A site that combines exposed hydrocarbon with polar, ionizable groups poses a double problem for a binder, which must cover the nonpolar side chains while finding partners for the polar groups it shields from water. The target here, a DinB family protein from Alicyclobacillus, presents such a surface. Its Ile105, Val111, Phe112, Phe114 and Val120 supply the hydrocarbon, while a helical stretch carries Ser124, Asp127, His128 and His131. All structures and binding outcomes described here are computed predictions, not measurements.

The target sequence is: MNDVQQFVQHWWSHRQVLSELLQAIPEDKADFRPWEKAMSVTELAMHIASSAYKFVDSVANGRFEPGWDRPQAETLADARRILDEYTTKTRARLESLTPANLTDIVDGQAVFGFSAPGSVFLASALDHEIHHKGQLFVYARMAGAESVPFFSKR

The starting design, a 70-residue minibinder, is: MRRLSAEEAARRVKRYFGLDPESTALYLIRFSYFEEKGKDHYVYLFYDDEDDYFYFFPATPDREVFFRFR

The two are predicted to dock like this:
């Protein structure tokens, strides 16, 4: 199993949990925020989905372009559907990567002001997703979810 | 060129963004190193749990860049 396949498995083990967490949140808690400046449940889910795709798509293209998708969801049903759409295309994009995408320099100048191997950007993207998933665990409990899934999938 | 310690890198990030050096804790999430065109590149990813920001700080001898995102 090559380094791309190992990364996809690692990412997938966390993304599956994210989807289950969003299913566990009560339907009337779409707008819940744990404090004044926090993202709402739906904003957080959309942020995770779009951010992960942006990093993966940019690594696949070898370049980050300015302009990030900011999907909007008013209901949890919409957020779950949009997360599923992003999960499908992000996974497909990850599975299309080759080992060269990990070692080759990705041009991040226009967005981040620096360039680095694709592996640096992908590792940071997964760090970011796991962090926000950790936030969503707290959101789910505060919003009244009866149970939450385990941290990661096999 | 020597790589910065995580503590030195965090101090530079705080100064650039105007974060309180005594009350703000930046947590090192990931350190990355790579060589390109004979130069060493050091990339720090920090997190500040008070404002919920990640900070990229790539440091080379002649170039420092600061970027933050949620």
């Amino acid at each position: 199993m090559n380094d791309v396949q190992q990364f996809v498995q690692h990412w997938w083990s966390h993304r599956q949990v994210l989807s289950e967490l969003l299913q566990a949140i009560p339907e009337d808690k779409a707008d819940f925020r744990p404090w004044e400046k926090a993202m709402s449940v739906t904003e957080l889910a959309m942020h995770i989905a779009s951010s992960a795709y942006k990093f993966v798509d940019s690594v696949a293209n070898g370049r980050f372009e300015p302009g990030w998708d900011r999907p909007q969801a008013e209901t949890l049903a919409d957020a779950r559907r949009i997360l599923d759409e992003y999960t499908t295309k992000t996974r497909a994009r990850l599975e299309s990567l080759t080992p060269a995408n990990l070692t080759d320099i990705v041009d991040g100048q226009a967005v981040f002001g620096f360039s680095a191997p694709g592996s640096v950007f992908l590792a940071s993207a997964l760090d970011h997703e796991i962090h926000h998933k950790g936030q969503l665990f707290v959101y789910a409990r505060m919003a009244g979810a009866e149970s939450v899934p385990f941290f990661s999938k096999r | 060129m020597r790589r910065l310690s995580a503590e030195e890198a965090a101090r530079r990030v705080k100064r650039y963004f105007g974060l309180d050096p005594e009350s703000t804790a930046l947590y090192l999430i990931r350190f990355s190193y790579f060589e390109e065109k004979g130069k060493d590149h050091y990339v720090y990813l920090f997190y500040d749990d008070e404002d919920d920001y990640f900070y990229f700080f790539p440091a080379t001898p002649d170039r420092e860049v600061f970027f933050r995102f949620r």

The binder meets the site mainly through four strands. Each step makes a mutation in the current lead, initially the starting design, and is judged against it.

The first step is Phe54Met, in the binder's third strand, where phenylalanine rests against the target's His128 and His131. The modelled interaction is essentially unchanged, and the mutation is not kept. Methionine touches the same histidines, although the binder's Tyr47 loses its hydrogen bond to target His131. A flexible nonpolar chain apparently covers these rings about as well as an aromatic one.

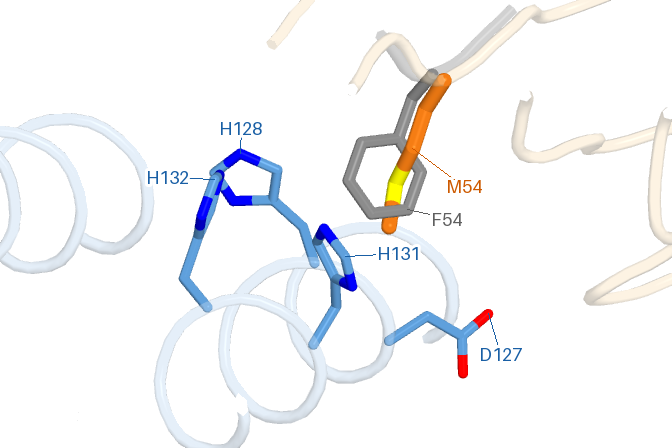
Phe54Met beside target Asp127, His128, His131 and His132, with the old side chain in gray, the new one in orange and target residues in blue. Throughout, dashed lines are the polar contacts of just the one model drawn; the text counts only contacts that most of the models share.

Phe69Leu alters the fourth strand, at a ring that lies against the target's Phe55 and His128. The modelled interaction gets much weaker, so phenylalanine stays. Leucine only grazes target Phe55, Phe112 and His128, while binder Leu45 loses contact with target Asp127 and binder Phe56 with target Phe112. The shorter, forked side chain probably lacks the reach to fill this space.

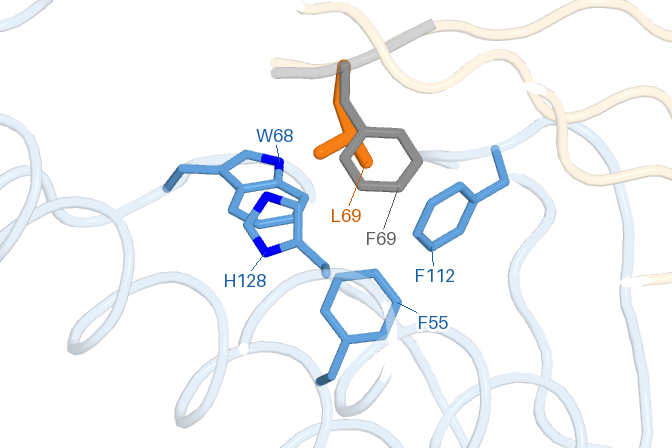
Phe69Leu with target Phe55, Trp68, Phe112 and His128.

In the second strand, Leu45Ile replaces a side chain that sits against the target's Ser124 and Asp127. This mutation is expected to hurt badly and is discarded. The variant has no reliably predicted placement on the target, so its contacts cannot be read. Because the two residues are isomers, shape is the likely cause: isoleucine branches closer to the backbone and may crowd its neighbors.

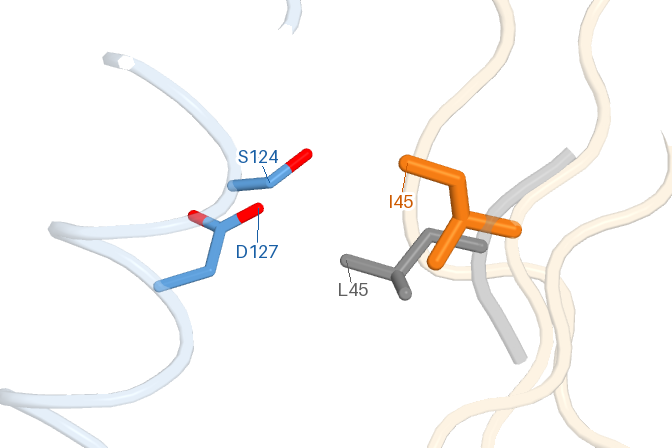
Leu45Ile with target Ser124 and Asp127.

Ser32Tyr puts a large ring in the first strand, where serine touches the target's Val120. The modelled interaction gets weaker, and the current lead stands. Tyrosine keeps that contact, reaches target Ala123 and forms a hydrogen bond with target Ser124, but binder Leu45 no longer meets target Asp127. The extra bulk may disturb the fit against the helix by more than the new contacts repay.

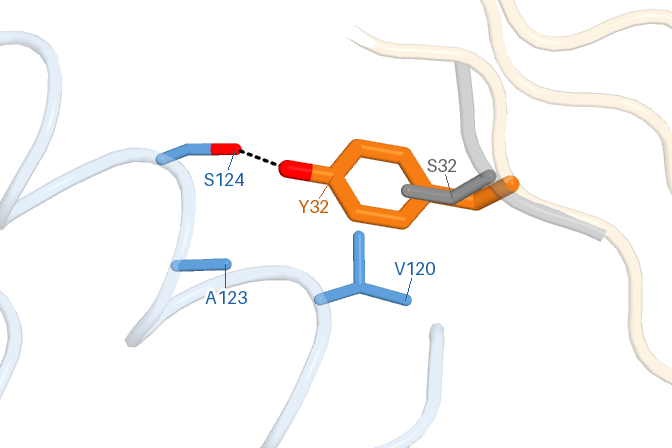
Ser32Tyr with target Val120, Ala123 and Ser124.

Farther along that strand, Phe34Met exchanges the ring covering the target's Ile105, Ala116 and Pro117. The predicted interaction becomes far weaker, and the mutation is dropped. No dependable bound arrangement emerges for the variant. A broad, rigid ring plausibly spans this nonpolar patch in a way that a slender chain cannot, even though the same exchange is tolerated at binder position 54.

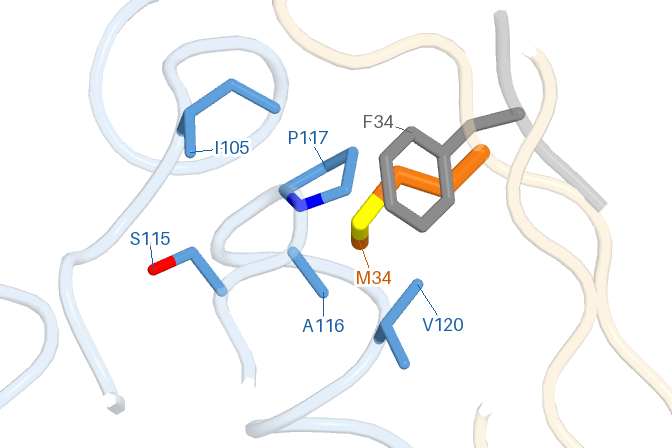
Phe34Met, laid onto the pose of the earlier design, with target Ile105, Ser115, Ala116, Pro117 and Val120.

Ala59Tyr changes a third-strand residue that has no persistent contact with the target. The modelled interaction gets stronger, and this variant becomes the current lead. Tyrosine makes no lasting target contact either, and binder Leu45 loses its contact with target Asp127. The contacts do not explain the gain, which might arise from an effect on the binder's own fold.

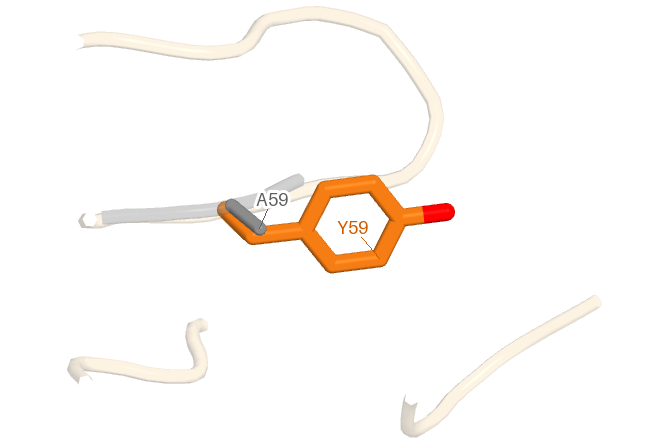
Ala59Tyr, with no target residue near enough to be drawn.

With Tyr59 in place, Pro58Ala alters the adjacent residue, a proline that leans on the target's Phe114. The mutation is expected to help and is carried forward, so the current lead now holds Pro58Ala + Ala59Tyr. Alanine touches the same target ring, which suggests that the benefit lies in the backbone. Proline restricts backbone angles and has no amide hydrogen, so its removal may let the strand settle more comfortably.

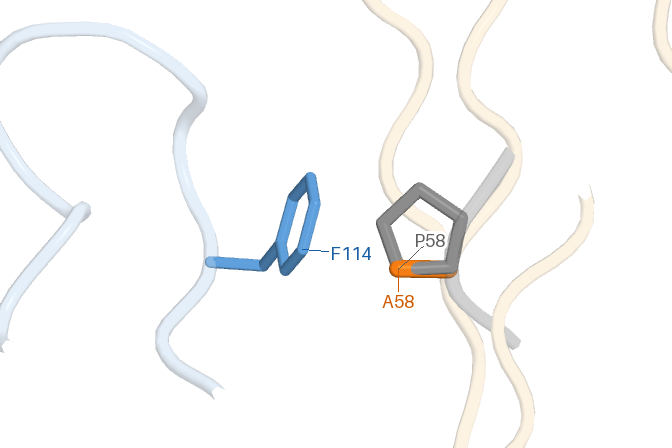
Pro58Ala with target Phe114.

Phe67Tyr adds a hydroxyl to a fourth-strand ring in contact with the target's Val111 and Phe112. The modelled interaction stays about level, and the current lead is retained. Tyrosine preserves both contacts, and binder Arg70 comes to touch target Met39. The hydroxyl seems to be accommodated without finding a useful partner on the target.

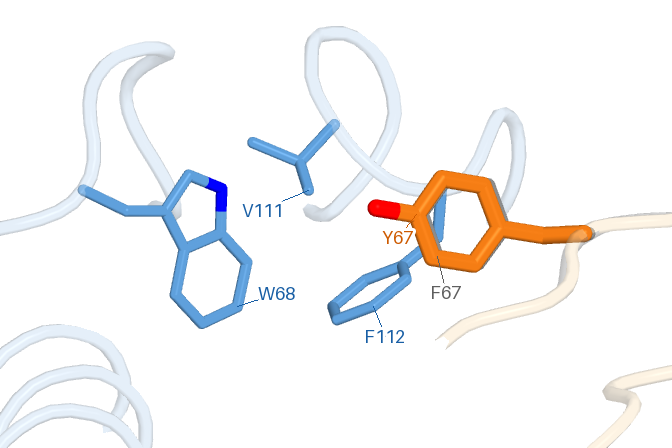
Phe67Tyr with target Trp68, Val111 and Phe112.

Val43Ile enlarges a second-strand side chain that meets the target's Phe114. It is expected neither to help nor to hurt appreciably, and valine remains. Isoleucine lies against the same ring and gains no further partner. Both residues are nonpolar and branch next to the backbone, so the additional carbon probably changes little.

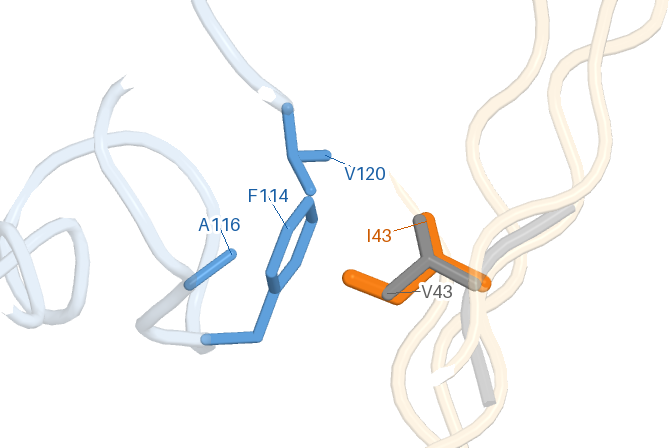
Val43Ile with target Phe114, Ala116 and Val120.

The next step, Phe56His, concerns a third-strand ring set against the target's Phe112, Phe114 and Ser124. Here the modelled interaction gets much weaker, and the mutation is rejected. Histidine still touches both target phenylalanines and forms a hydrogen bond to Ser124, while binder Leu45 regains target Asp127. Burying a smaller, polar ring among aromatic residues likely costs more in lost hydration and nonpolar contact than the hydrogen bond returns.

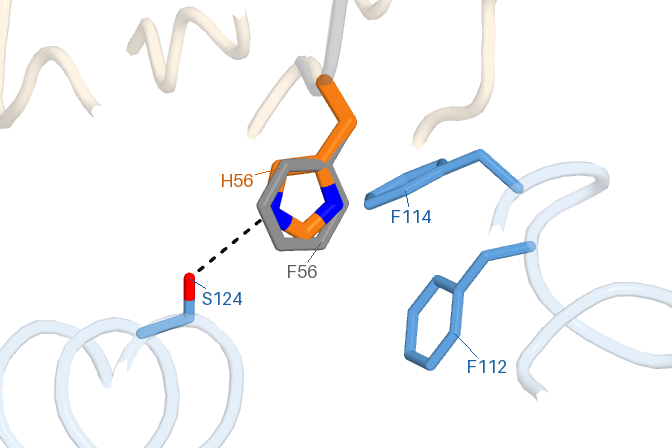
Phe56His with target Phe112, Phe114 and Ser124.

Arg30Lys modifies the first strand, where arginine lies along the target's Ala123 and forms a salt bridge with its Asp127. The change is expected to hurt, so arginine is kept. Lysine retains both the contact and the salt bridge, leaving no obvious explanation in the contacts alone. One possibility is that the flat guanidinium group of arginine, with its several hydrogen-bond donors, engages the carboxylate better than an amine does.

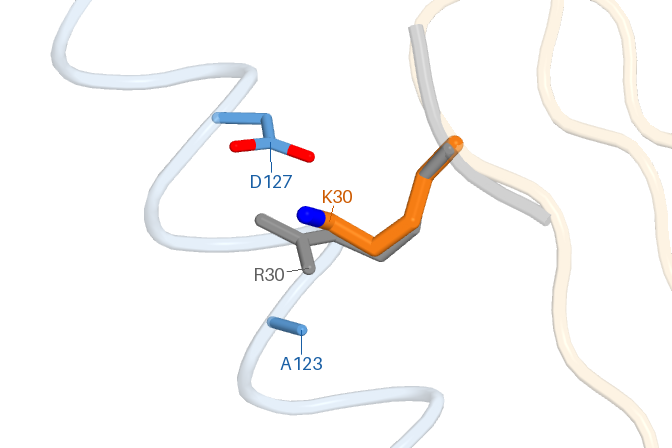
Arg30Lys with target Ala123 and Asp127.

Phe69Met returns to the fourth strand, where the phenylalanine of the current lead rests on the target's His128. The modelled interaction is about as strong as before, and the mutation is not adopted. Methionine keeps that contact and extends to target Phe55 and Trp68. Its long, unbranched chain may reach where leucine falls short, although the two are tested in different leads.

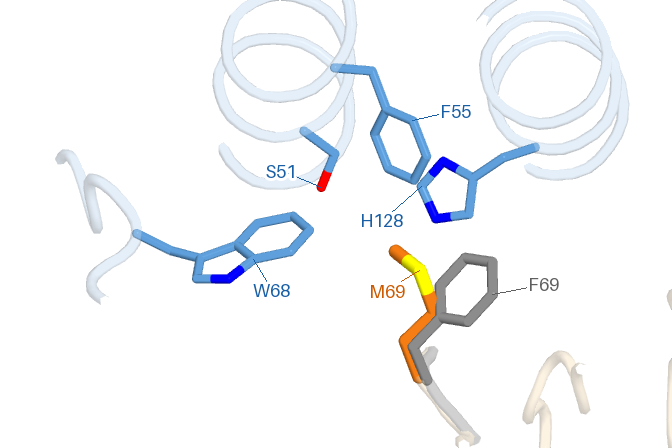
Phe69Met with target Ser51, Phe55, Trp68 and His128.

Arg30Tyr places an aromatic residue at the binder position that touches target Ala123 and pairs with target Asp127. The modelled interaction weakens sharply, and the current lead is unchanged. Tyrosine lies on target Val120 and Ala123, but the salt bridge is gone and binder Ser32 loses its contact with Val120. Taken with the lysine result, this suggests that positive charge matters here and that arginine presents it best among the residues tried.

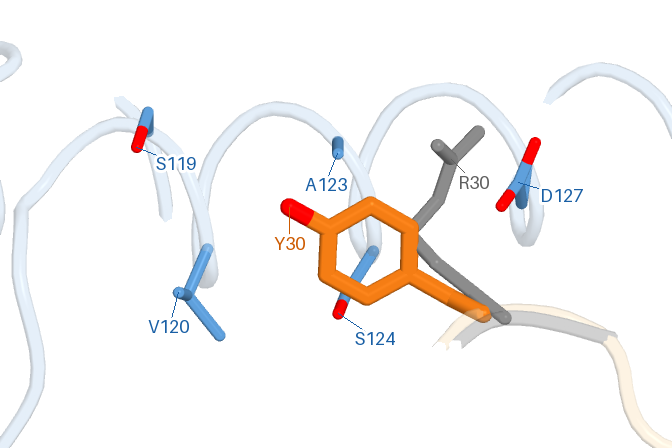
Arg30Tyr with target Ser119, Val120, Ala123, Ser124 and Asp127.

Phe67Val shrinks the binder side chain that covers the target's Val111 and Phe112. Little changes in the predicted strength of the interaction, and phenylalanine stays. Valine touches only target Phe112, which binder Phe69 now also reaches. That neighbor may compensate in part, and since tyrosine is tolerated too, position 67 appears undemanding about size.

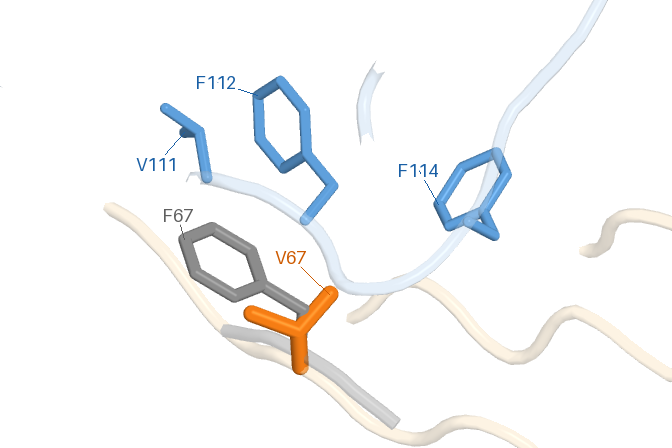
Phe67Val with target Val111, Phe112 and Phe114.

Glu36Leu swaps a charged first-strand residue, in contact with the target's Ile105, for a nonpolar one. The modelled interaction holds roughly steady, so the mutation is set aside. Leucine meets the same isoleucine, and binder Arg70 picks up target Met39. The hydrocarbon portion of glutamate may already provide what this contact needs.

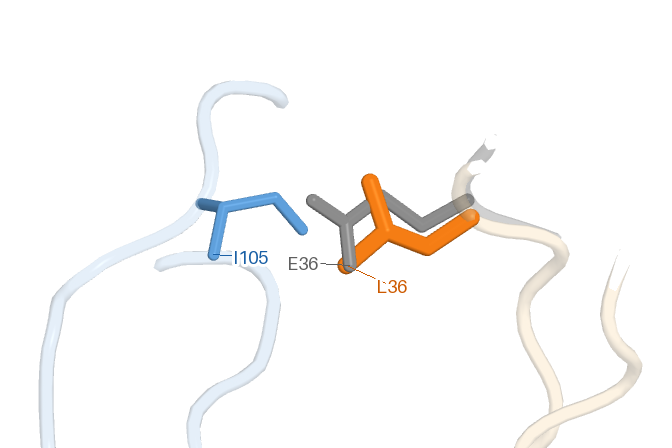
Glu36Leu with target Ile105.

Tyr47Gln changes a second-strand residue that both rests against the target's His131 and forms a hydrogen bond with it. No real difference in binding is predicted, and tyrosine is retained. Glutamine reproduces both interactions, and binder Leu45 again touches target Asp127. An amide seems able to serve this histidine about as well as a phenol.

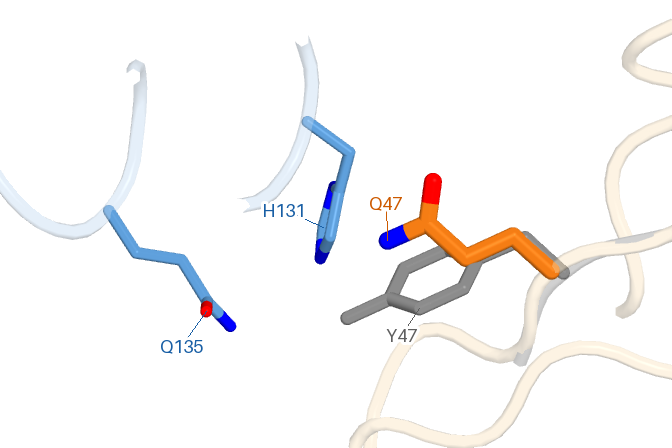
Tyr47Gln with target His131 and Gln135.

The best design overall is therefore the one carrying Pro58Ala + Ala59Tyr. Its modelled interaction is much stronger than that of the starting design, and its interface is predicted with confidence.

Its sequence is: MRRLSAEEAARRVKRYFGLDPESTALYLIRFSYFEEKGKDHYVYLFYDDEDDYFYFFAYTPDREVFFRFR

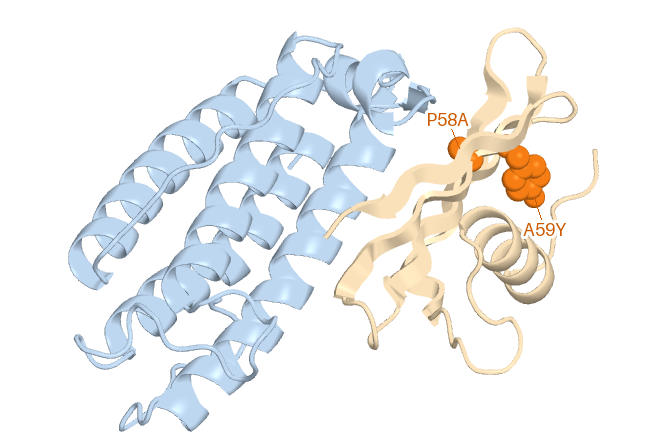
The whole final complex, with the target in pale blue, the binder in pale orange and the side chains that differ from the start as orange spheres.

For this target, the predictions favor nonpolar side chains of particular shapes alongside a well-placed positive charge. On the binder, they favor Phe34 over the target's Ile105, Ala116 and Pro117, Phe56 against its Phe112 and Phe114, Leu45 beside its Ser124, and Arg30 paired with its Asp127. Binder position 69 suits a nonpolar residue with reach, either phenylalanine or methionine, and position 32 does better with a small serine than with tyrosine. Alanine at 58 and tyrosine at 59 are both expected to help, perhaps through the binder's own structure. Binder positions 36, 43, 47, 54 and 67 tolerate the alternatives tried. The hydrogen bonds from binder Asp52 to target His131 and Gln135, from binder Arg63 to the target's Gly113 backbone, and from the binder's Arg70 backbone to target His47 and His128 persist, but their importance is untested.

The predictions disfavor replacing the binder's arginine at 30, adding bulk at 32, exchanging the ring for methionine at 34, moving the branch point at 45, introducing a polar ring at 56 and using leucine at 69. They also caution against judging a mutation by its new contacts, since the hydrogen bonds gained to target Ser124 accompany weaker modelled binding, while neither retained mutation brings its side chain a new partner on the target.